Target, a C2 domain-containing protein from Mesangiospermae: MEHLHGLLRIHVHRGVNLAKRDVLSSDPYVIVRMGKQKLKTRVVNKNVNPEWNEDLTLSVDDTNLPVKIFVYDRDTFSLDDKMGDAEFQIGPFVEALRMELNGLPSGTIITRVQPNRENCLAEESCIIWTEGKVVQNLVLRLQKCREW

Starting design, a 65-residue minibinder: GYNSPNSPDDGATFYGRYVRIAKKKFPKLYKKLMKALKSGDQKAINKAVDEVEAAVKALEAKEAQ

A model of the two together, with the target as the first chain:
């Protein structure tokens, strides 16, 4: 029986302006990794602004592992091209879960995580208490030059 | 270089408390969740998570009365 500490459910909504240099279209899909886990969305054909609207759920064992996001362009006749990647840490979730949150109104912002040079946030990301759960909104910038 | 802006415009939700309660109070649902996790079937996983959440919320609503 696997040892399970928690689950992280990620809603992969959409990508914006996912075009390769010198190519006007792409067939993008998303891979999510955490440790040894690898999950992927469906492919959205011929769309540089894809809407996946998929939930990918990770089992969480080590909260110090980053969640890594990879976006690829599906190619029928050659290897898929990496379009970019990003990552985020779940540390802010863990800190919020240690707080006494019962009794707070739904929609209460617990913390605001600002974009900076060290993270992949494109805009402010809020950790919110809602309906008995801790949730985080995320808008990530992809980088082609990142390691991996 | 600088890449074009990209955004999976996403939400992330953590289910630590629900999983702990399900393990203790709803062992059949917990086993279904663990089986789904092992299979890798995201639709089955998400359905099992929804079932666990519903069961725990119902239990907590009853205990709050």
């Amino acid at each position: 029986m696997e040892h399970l500490h928690g689950l992280l459910r990620i809603h992969v909504h959409r990508g914006v302006n996912l075009a390769k240099r010198d190519v006007l279209s792409s067939d993008p899909y998303v891979i999510v990794r955490m440790g040894k886990q690898k999950l992927k969305t469906r492919v959205v054909n011929k769309n540089v602004n894809p809407e996946w609207n998929e939930d990918l759920t990770l089992s969480v064992d080590d909260t110090n592992l980053p969640v890594k996001i990879f976006v690829y362009d599906r190619d029928t006749f050659s290897l898929d091209d990496k379009m970019g990647d990003a990552e985020f840490q779940i540390g802010p979730f863990v800190e919020a879960l240690r707080m006494e949150l019962n009794g707070l109104p739904s929609g209460t912002i617990i913390t605001r995580v600002q974009p900076n040079r060290e993270n992949c946030l494109a805009e402010e990301s809020c950790i919110i208490w809602t309906e008995g759960k801790v949730v985080q909104n995320l808008v990530l910038r992809l980088q082609k030059c990142r390691e991996w | 270089g600088y890449n074009s802006p990209n955004s999976p415009d996403d939400g992330a939700t953590f289910y630590g408390r629900y999983v702990r309660i399900a393990k203790k109070k709803f062992p059949k649902l917990y086993k279904k969740l663990m089986k789904a996790l092992k299979s890798g079937d995201q639709k089955a996983i998400n359905k099992a998570v929804d079932e666990v959440e519903a069961a725990v919320k119902a239990l907590e609503a009853k205990e709050a009365q």

The site lay along two target strands. Binder residues 10–15 ran between them, making backbone hydrogen bonds to target L7, R9 and H11 on one side and V134, Q136 and L138 on the other. Binder A12 and F14 faced hydrophobic target residues, including L8 and F93, while the binder's helices covered target L4, L7, R9, T57 and K133. All structures and binding effects here were computed, not measured.

The first mutant, M34V, was predicted to leave binding essentially unchanged from the start. In the binder's second helix, M34 had rested on target L4, and the shorter valine met target M1 instead. One hydrophobic contact apparently stood in for another, and the starting design remained the running best.

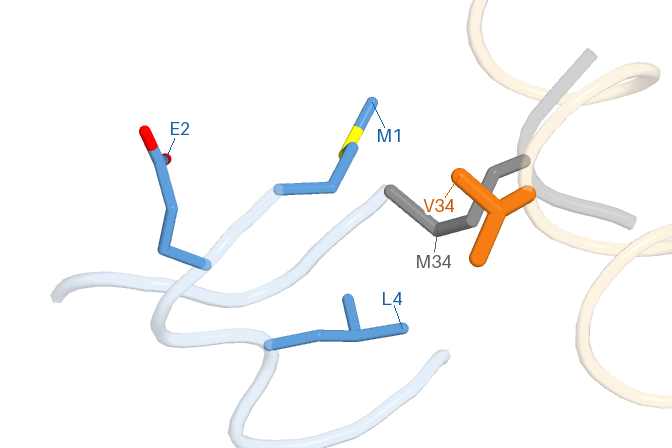
M34V, with the old side chain in gray, the new one in orange, and target M1, E2 and L4 in blue. Here and below, any dashes link polar atoms that lie close in one sampled model; the discussion ignores those that don't recur across predictions.

For N3E, D9Q and T13I together, the computed call was no real difference. Binder loop residue 3 moved from target L142 to V16, and its neighbor Y2 left target R141. On the binder strand, Q9 lost a marginal contact with target H11, while I13 kept threonine's contacts with target R9, K133 and V135. None was kept.

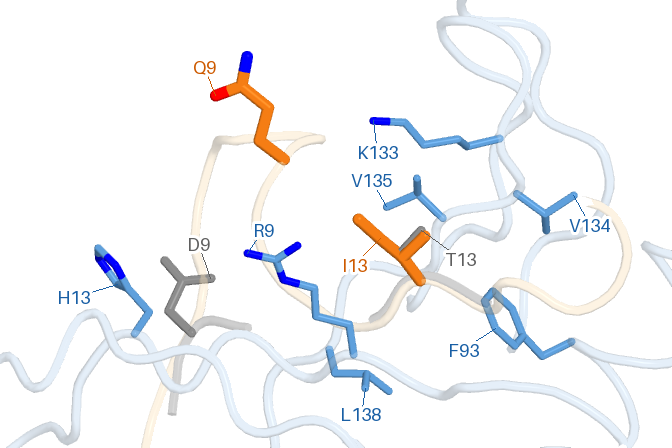
T13I and D9Q, with target residues including R9, H13, K133 and V135.

One would expect the mutant carrying L37E, Q42Y and D50V to bind far more weakly than the running best. It could not be placed reliably on the target, so its contacts were unknown. In the binder's helices, L37 had covered target L7, Q42 had hydrogen-bonded to the target T57 backbone, and D50 had paired with target R9. Disrupting any of these could have been responsible.

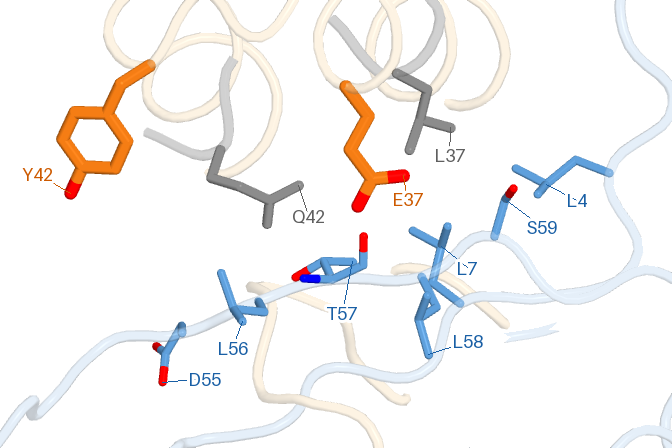
Q42Y and L37E laid onto the earlier design's pose, with target L4, L7, L56 and T57.

G11E was flagged as raising predicted affinity and became the running best. The binder strand kept its backbone bond to target H11, and the new side chain lay against target V135. Binder M34 and L37 also reached target M1, though binder N3 left target L142. Replacing glycine probably both added contact surface and steadied the strand.

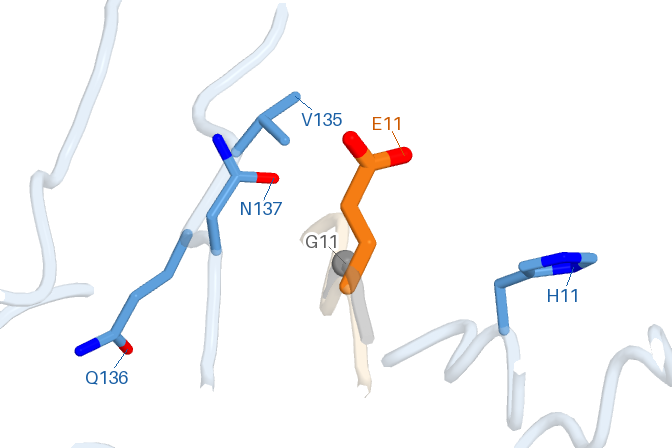
G11E, with target H11, V135, Q136 and N137.

With E53K, the binder was predicted to bind far less readily. E53, in its third helix, had formed a salt bridge with target K133. No dependable pose emerged for the mutant, but the likely cause was repulsion between lysines where opposite charges had met.

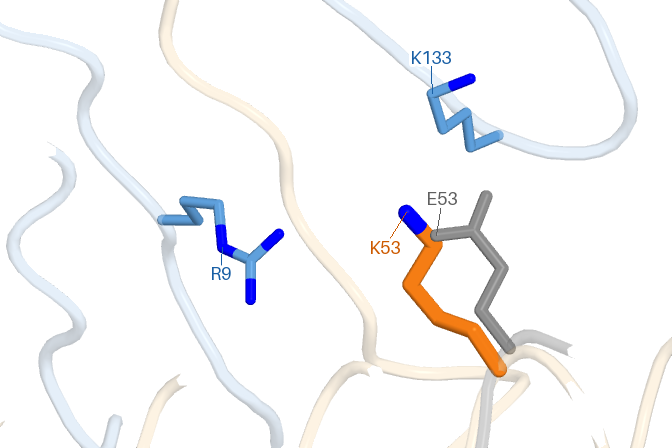
E53K, with target R9 and K133.

The modelled effect of A12M on binding was negative. The strand's alanine had fitted against target F88 and F93, and methionine also reached target L8, I10, Q136 and L138. However, binder F14 lost its backbone bond to target V134, and binder Y18 and K57 lost their bonds to target E131. The extra bulk may have wedged that target segment away.

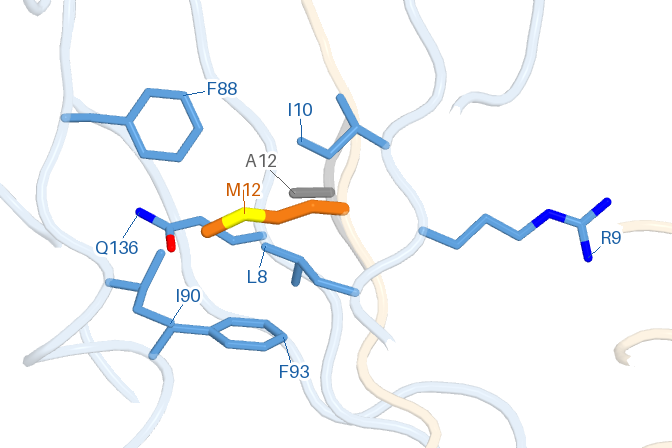
A12M, with target L8, I10, F88, F93 and Q136.

The prediction for D10L was stronger binding, and it joined G11E in the running best. Aspartate had leaned on target L138. Leucine kept the backbone bond there and settled among target I10, V12, I69 and L140, a hydrophobic pocket presumably ill suited to a charge. The strand pairing also lengthened, as binder S7 and P8 gained hydrogen bonds to the target L140 backbone.

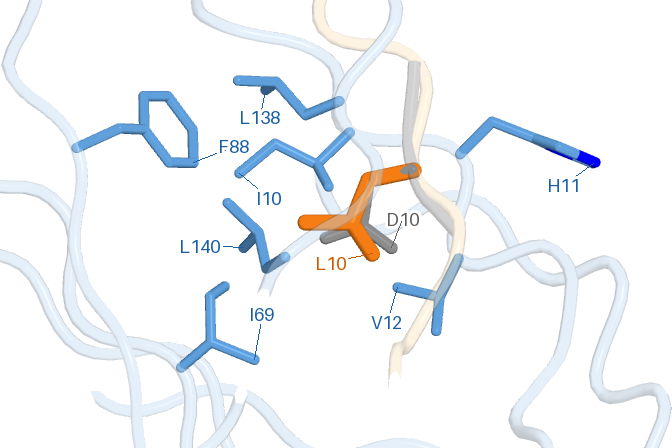
D10L, with target I10, V12, I69, L138 and L140.

S4E drew a computed call of no difference and was not kept. Serine in this binder loop had no lasting partner, and glutamate only grazed target N17, suggesting a position too peripheral to matter much.

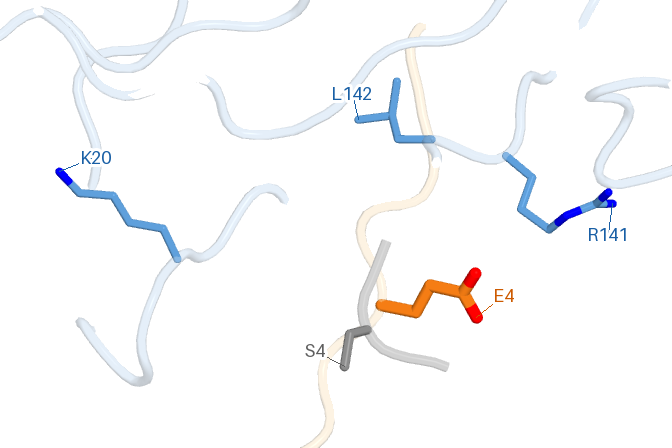
S4E, with target K20, R141 and L142.

The R17Y mutant was expected to bind about as tightly as the running best. In the binder's first helix, arginine had brushed target L97, N102, W129 and G132. Tyrosine sat more firmly on target G132, but this seemingly added little, and arginine stayed.

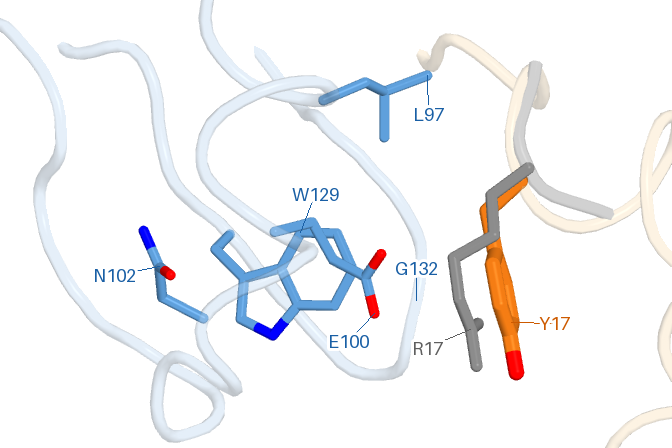
R17Y, with target L97, N102, W129 and G132.

Predicted affinity was flat for M34F. Binder M34 by now only skimmed target M1 and L4, and phenylalanine rested on target E2. As with valine, changing partners at the target's N-terminus seemed to matter little, so methionine remained.

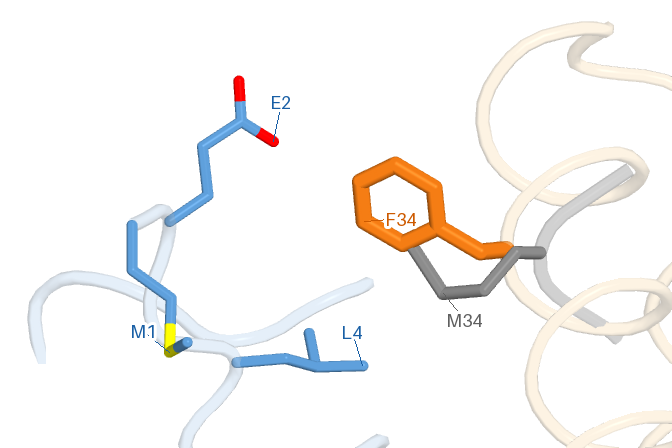
M34F, with target M1, E2 and L4.

Carrying D9N, E11Q and V19I, the binder was modelled to bind much as before. On its strand, N9 kept the backbone bonds to target H13 and R14 but lost the R14 salt bridge, Q11 gained a hydrogen bond to target N137, and L10 left target L140. In its first helix, I19 touched target L4 and L7 as valine had. Gains and losses may have cancelled, and none of the mutations was kept.

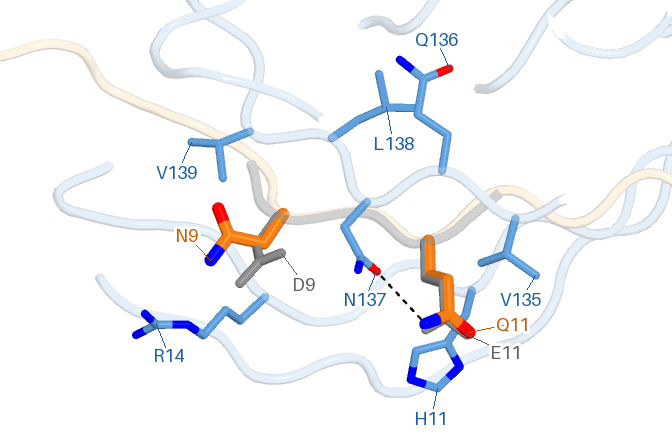
D9N and E11Q, with target H11, R14, V135 and N137.

The combined effect of P8A, R17Y and V19F on predicted binding was positive, and all three entered the running best. Binder A8 kept the backbone bond to target L140 without proline's packing there, and binder S7 lost its bond to that residue. In the first helix, Y17 lay against target N102 and G132, and F19 against target L4 and G6. Binder E11, F14 and M34 gained contacts with target N137, H5 and L4, respectively. R17Y alone had been neutral, so the gain presumably needed at least one of the others, but neither was tried alone.

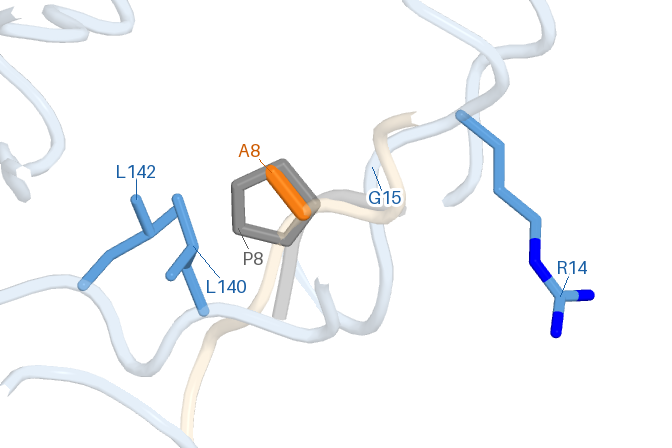
P8A, with target R14, G15, L140 and L142.

Y17F was predicted to weaken binding greatly. Only a hydroxyl was removed, yet the pose shifted. Binder residue 17 left target N102 and G132 and paired its backbone with target L7, while binder A8 took over N6's contacts with target L18 and L142. This suggested that the strand had slipped by two residues. A polar tip, shared by tyrosine and arginine, may have discouraged that alternative alignment.

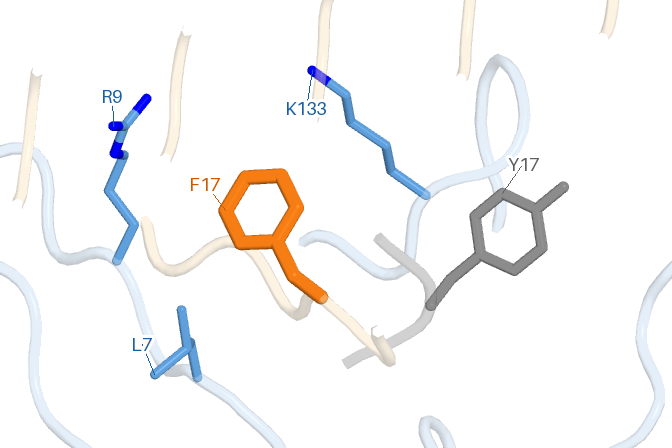
Y17F, with the old binder laid onto the new pose beside target L7, R9 and K133.

For T13V, the computed call was no difference, and threonine stayed. The similarly shaped valine kept the strand's backbone bond to target R9 and its packing against target K133 and V135, so the hydroxyl appeared dispensable here.

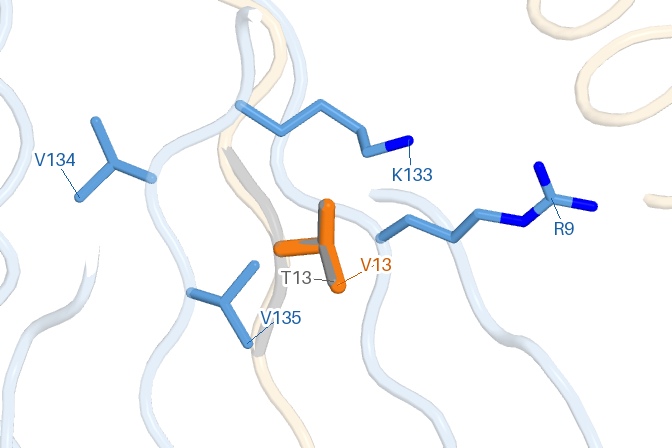
T13V, with target R9, K133, V134 and V135.

One would expect the mutant with S7Q, T13Y and N46Y to bind far more weakly than the running best. On the binder strand, Q7 added packing against target V16 and V139, and Y13 kept threonine's partners, but E11 lost target V135 and N137. In the third helix, Y46 still bonded to the target D55 backbone but gave up asparagine's hydrogen bond to target T57 and its contact with target R9. These losses were plausible causes, though no single mutation could be blamed.

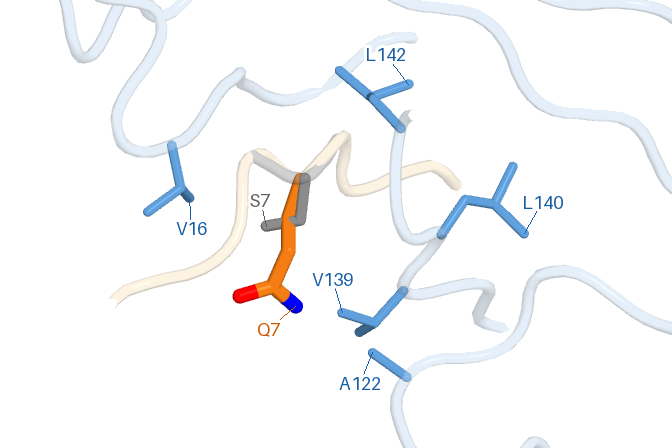
S7Q, with target V16, V139, L140 and L142.

N46K was flagged as sharply lowering predicted affinity. Lysine formed a salt bridge with target D55, but lost asparagine's hydrogen bonds to target T57 and the D55 backbone, and brought a positive charge close to target R9. Together with the preceding mutant, this suggested that binder position 46 favored a compact, neutral hydrogen-bonding group.

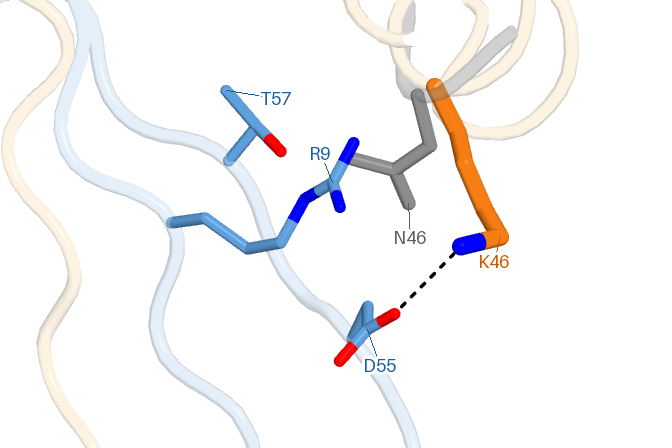
N46K, with target R9, D55 and T57.

With Y15I, Y17H and I45R, the binder was predicted to bind far less readily. At the end of its strand, I15 kept the backbone pairing but traded packing on target K133 for L7. Binder H17 found no stable partner, and its neighbor Y18 lost a bond to target E131. Binder R45 hydrogen-bonded to the target T57 backbone in place of isoleucine's packing. A looser hold on target residues 131–133 may have contributed, but the mutations were not separated.

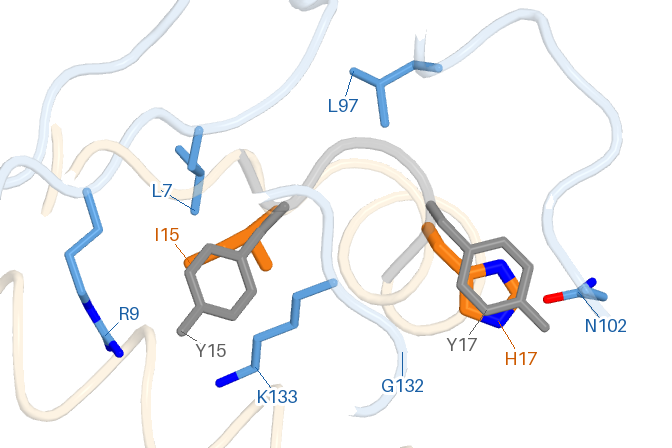
Y15I and Y17H, with target L7, R9, N102, G132 and K133.

The computed effect of S4Y was neutral, and it was not carried forward. Tyrosine reached target A122 and E123, whereas serine had only grazed target N17. As with glutamate, this binder loop position seemed to contribute little.

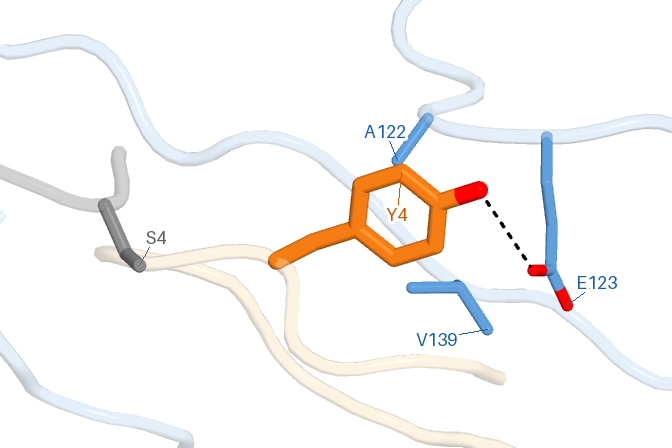
S4Y, with the old binder laid onto the new pose beside target A122, E123 and V139.

The prediction for G16D was weaker binding. At the start of the binder's first helix, glycine had sat lightly against target H5, G6 and L97. Aspartate pressed on L97, while binder E11, F14 and Y17 lost contact with target N137, V94 and N102, respectively. A charged side chain probably fitted poorly in this close, partly hydrophobic space.

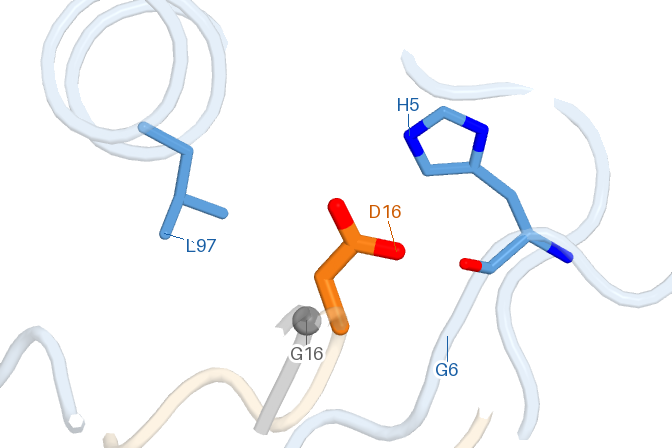
G16D, with target H5, G6 and L97.

The best design overall carried P8A, D10L, G11E, R17Y and V19F. It was predicted to bind far better than the start, with a confidently modelled interface.

Final design: GYNSPNSADLEATFYGYYFRIAKKKFPKLYKKLMKALKSGDQKAINKAVDEVEAAVKALEAKEAQ

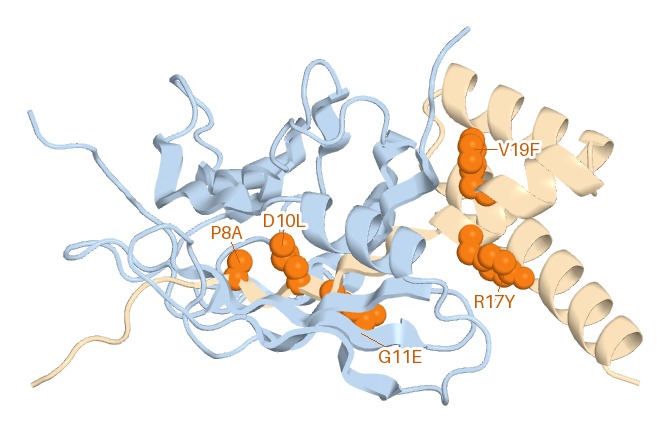
The final complex, with the target in pale blue, the binder in pale orange, and side chains that differ from the start as orange spheres.

The predictions favored a binder whose residues 6–15 paired their backbone with the target on both sides, with inward-facing side chains sized to their pockets. That meant leucine at 10 among target I10, V12, I69 and L140, a small alanine at 12 against target F88 and F93, and phenylalanine at 14, never varied, near target L8, V60 and L97. Binder position 11 did better with a side chain reaching target V135, and its charge seemed optional. Position 13 accepted threonine or valine. Binder A8, Y17 and F19 were favored as a set.

On the binder's third helix, the predictions favored polar matches: N46 hydrogen-bonding to target D55 and T57, and an acid at 53 facing target K133. Binder D50 likewise paired with target R9, though it was never tested alone. Positions 4 and 34 offered little to gain. The binder changes to avoid were lysine at 46 or 53, beside the target's own positive charges, added bulk at 12, aspartate in place of G16, and phenylalanine at 17, which appeared to let the strand slip out of register.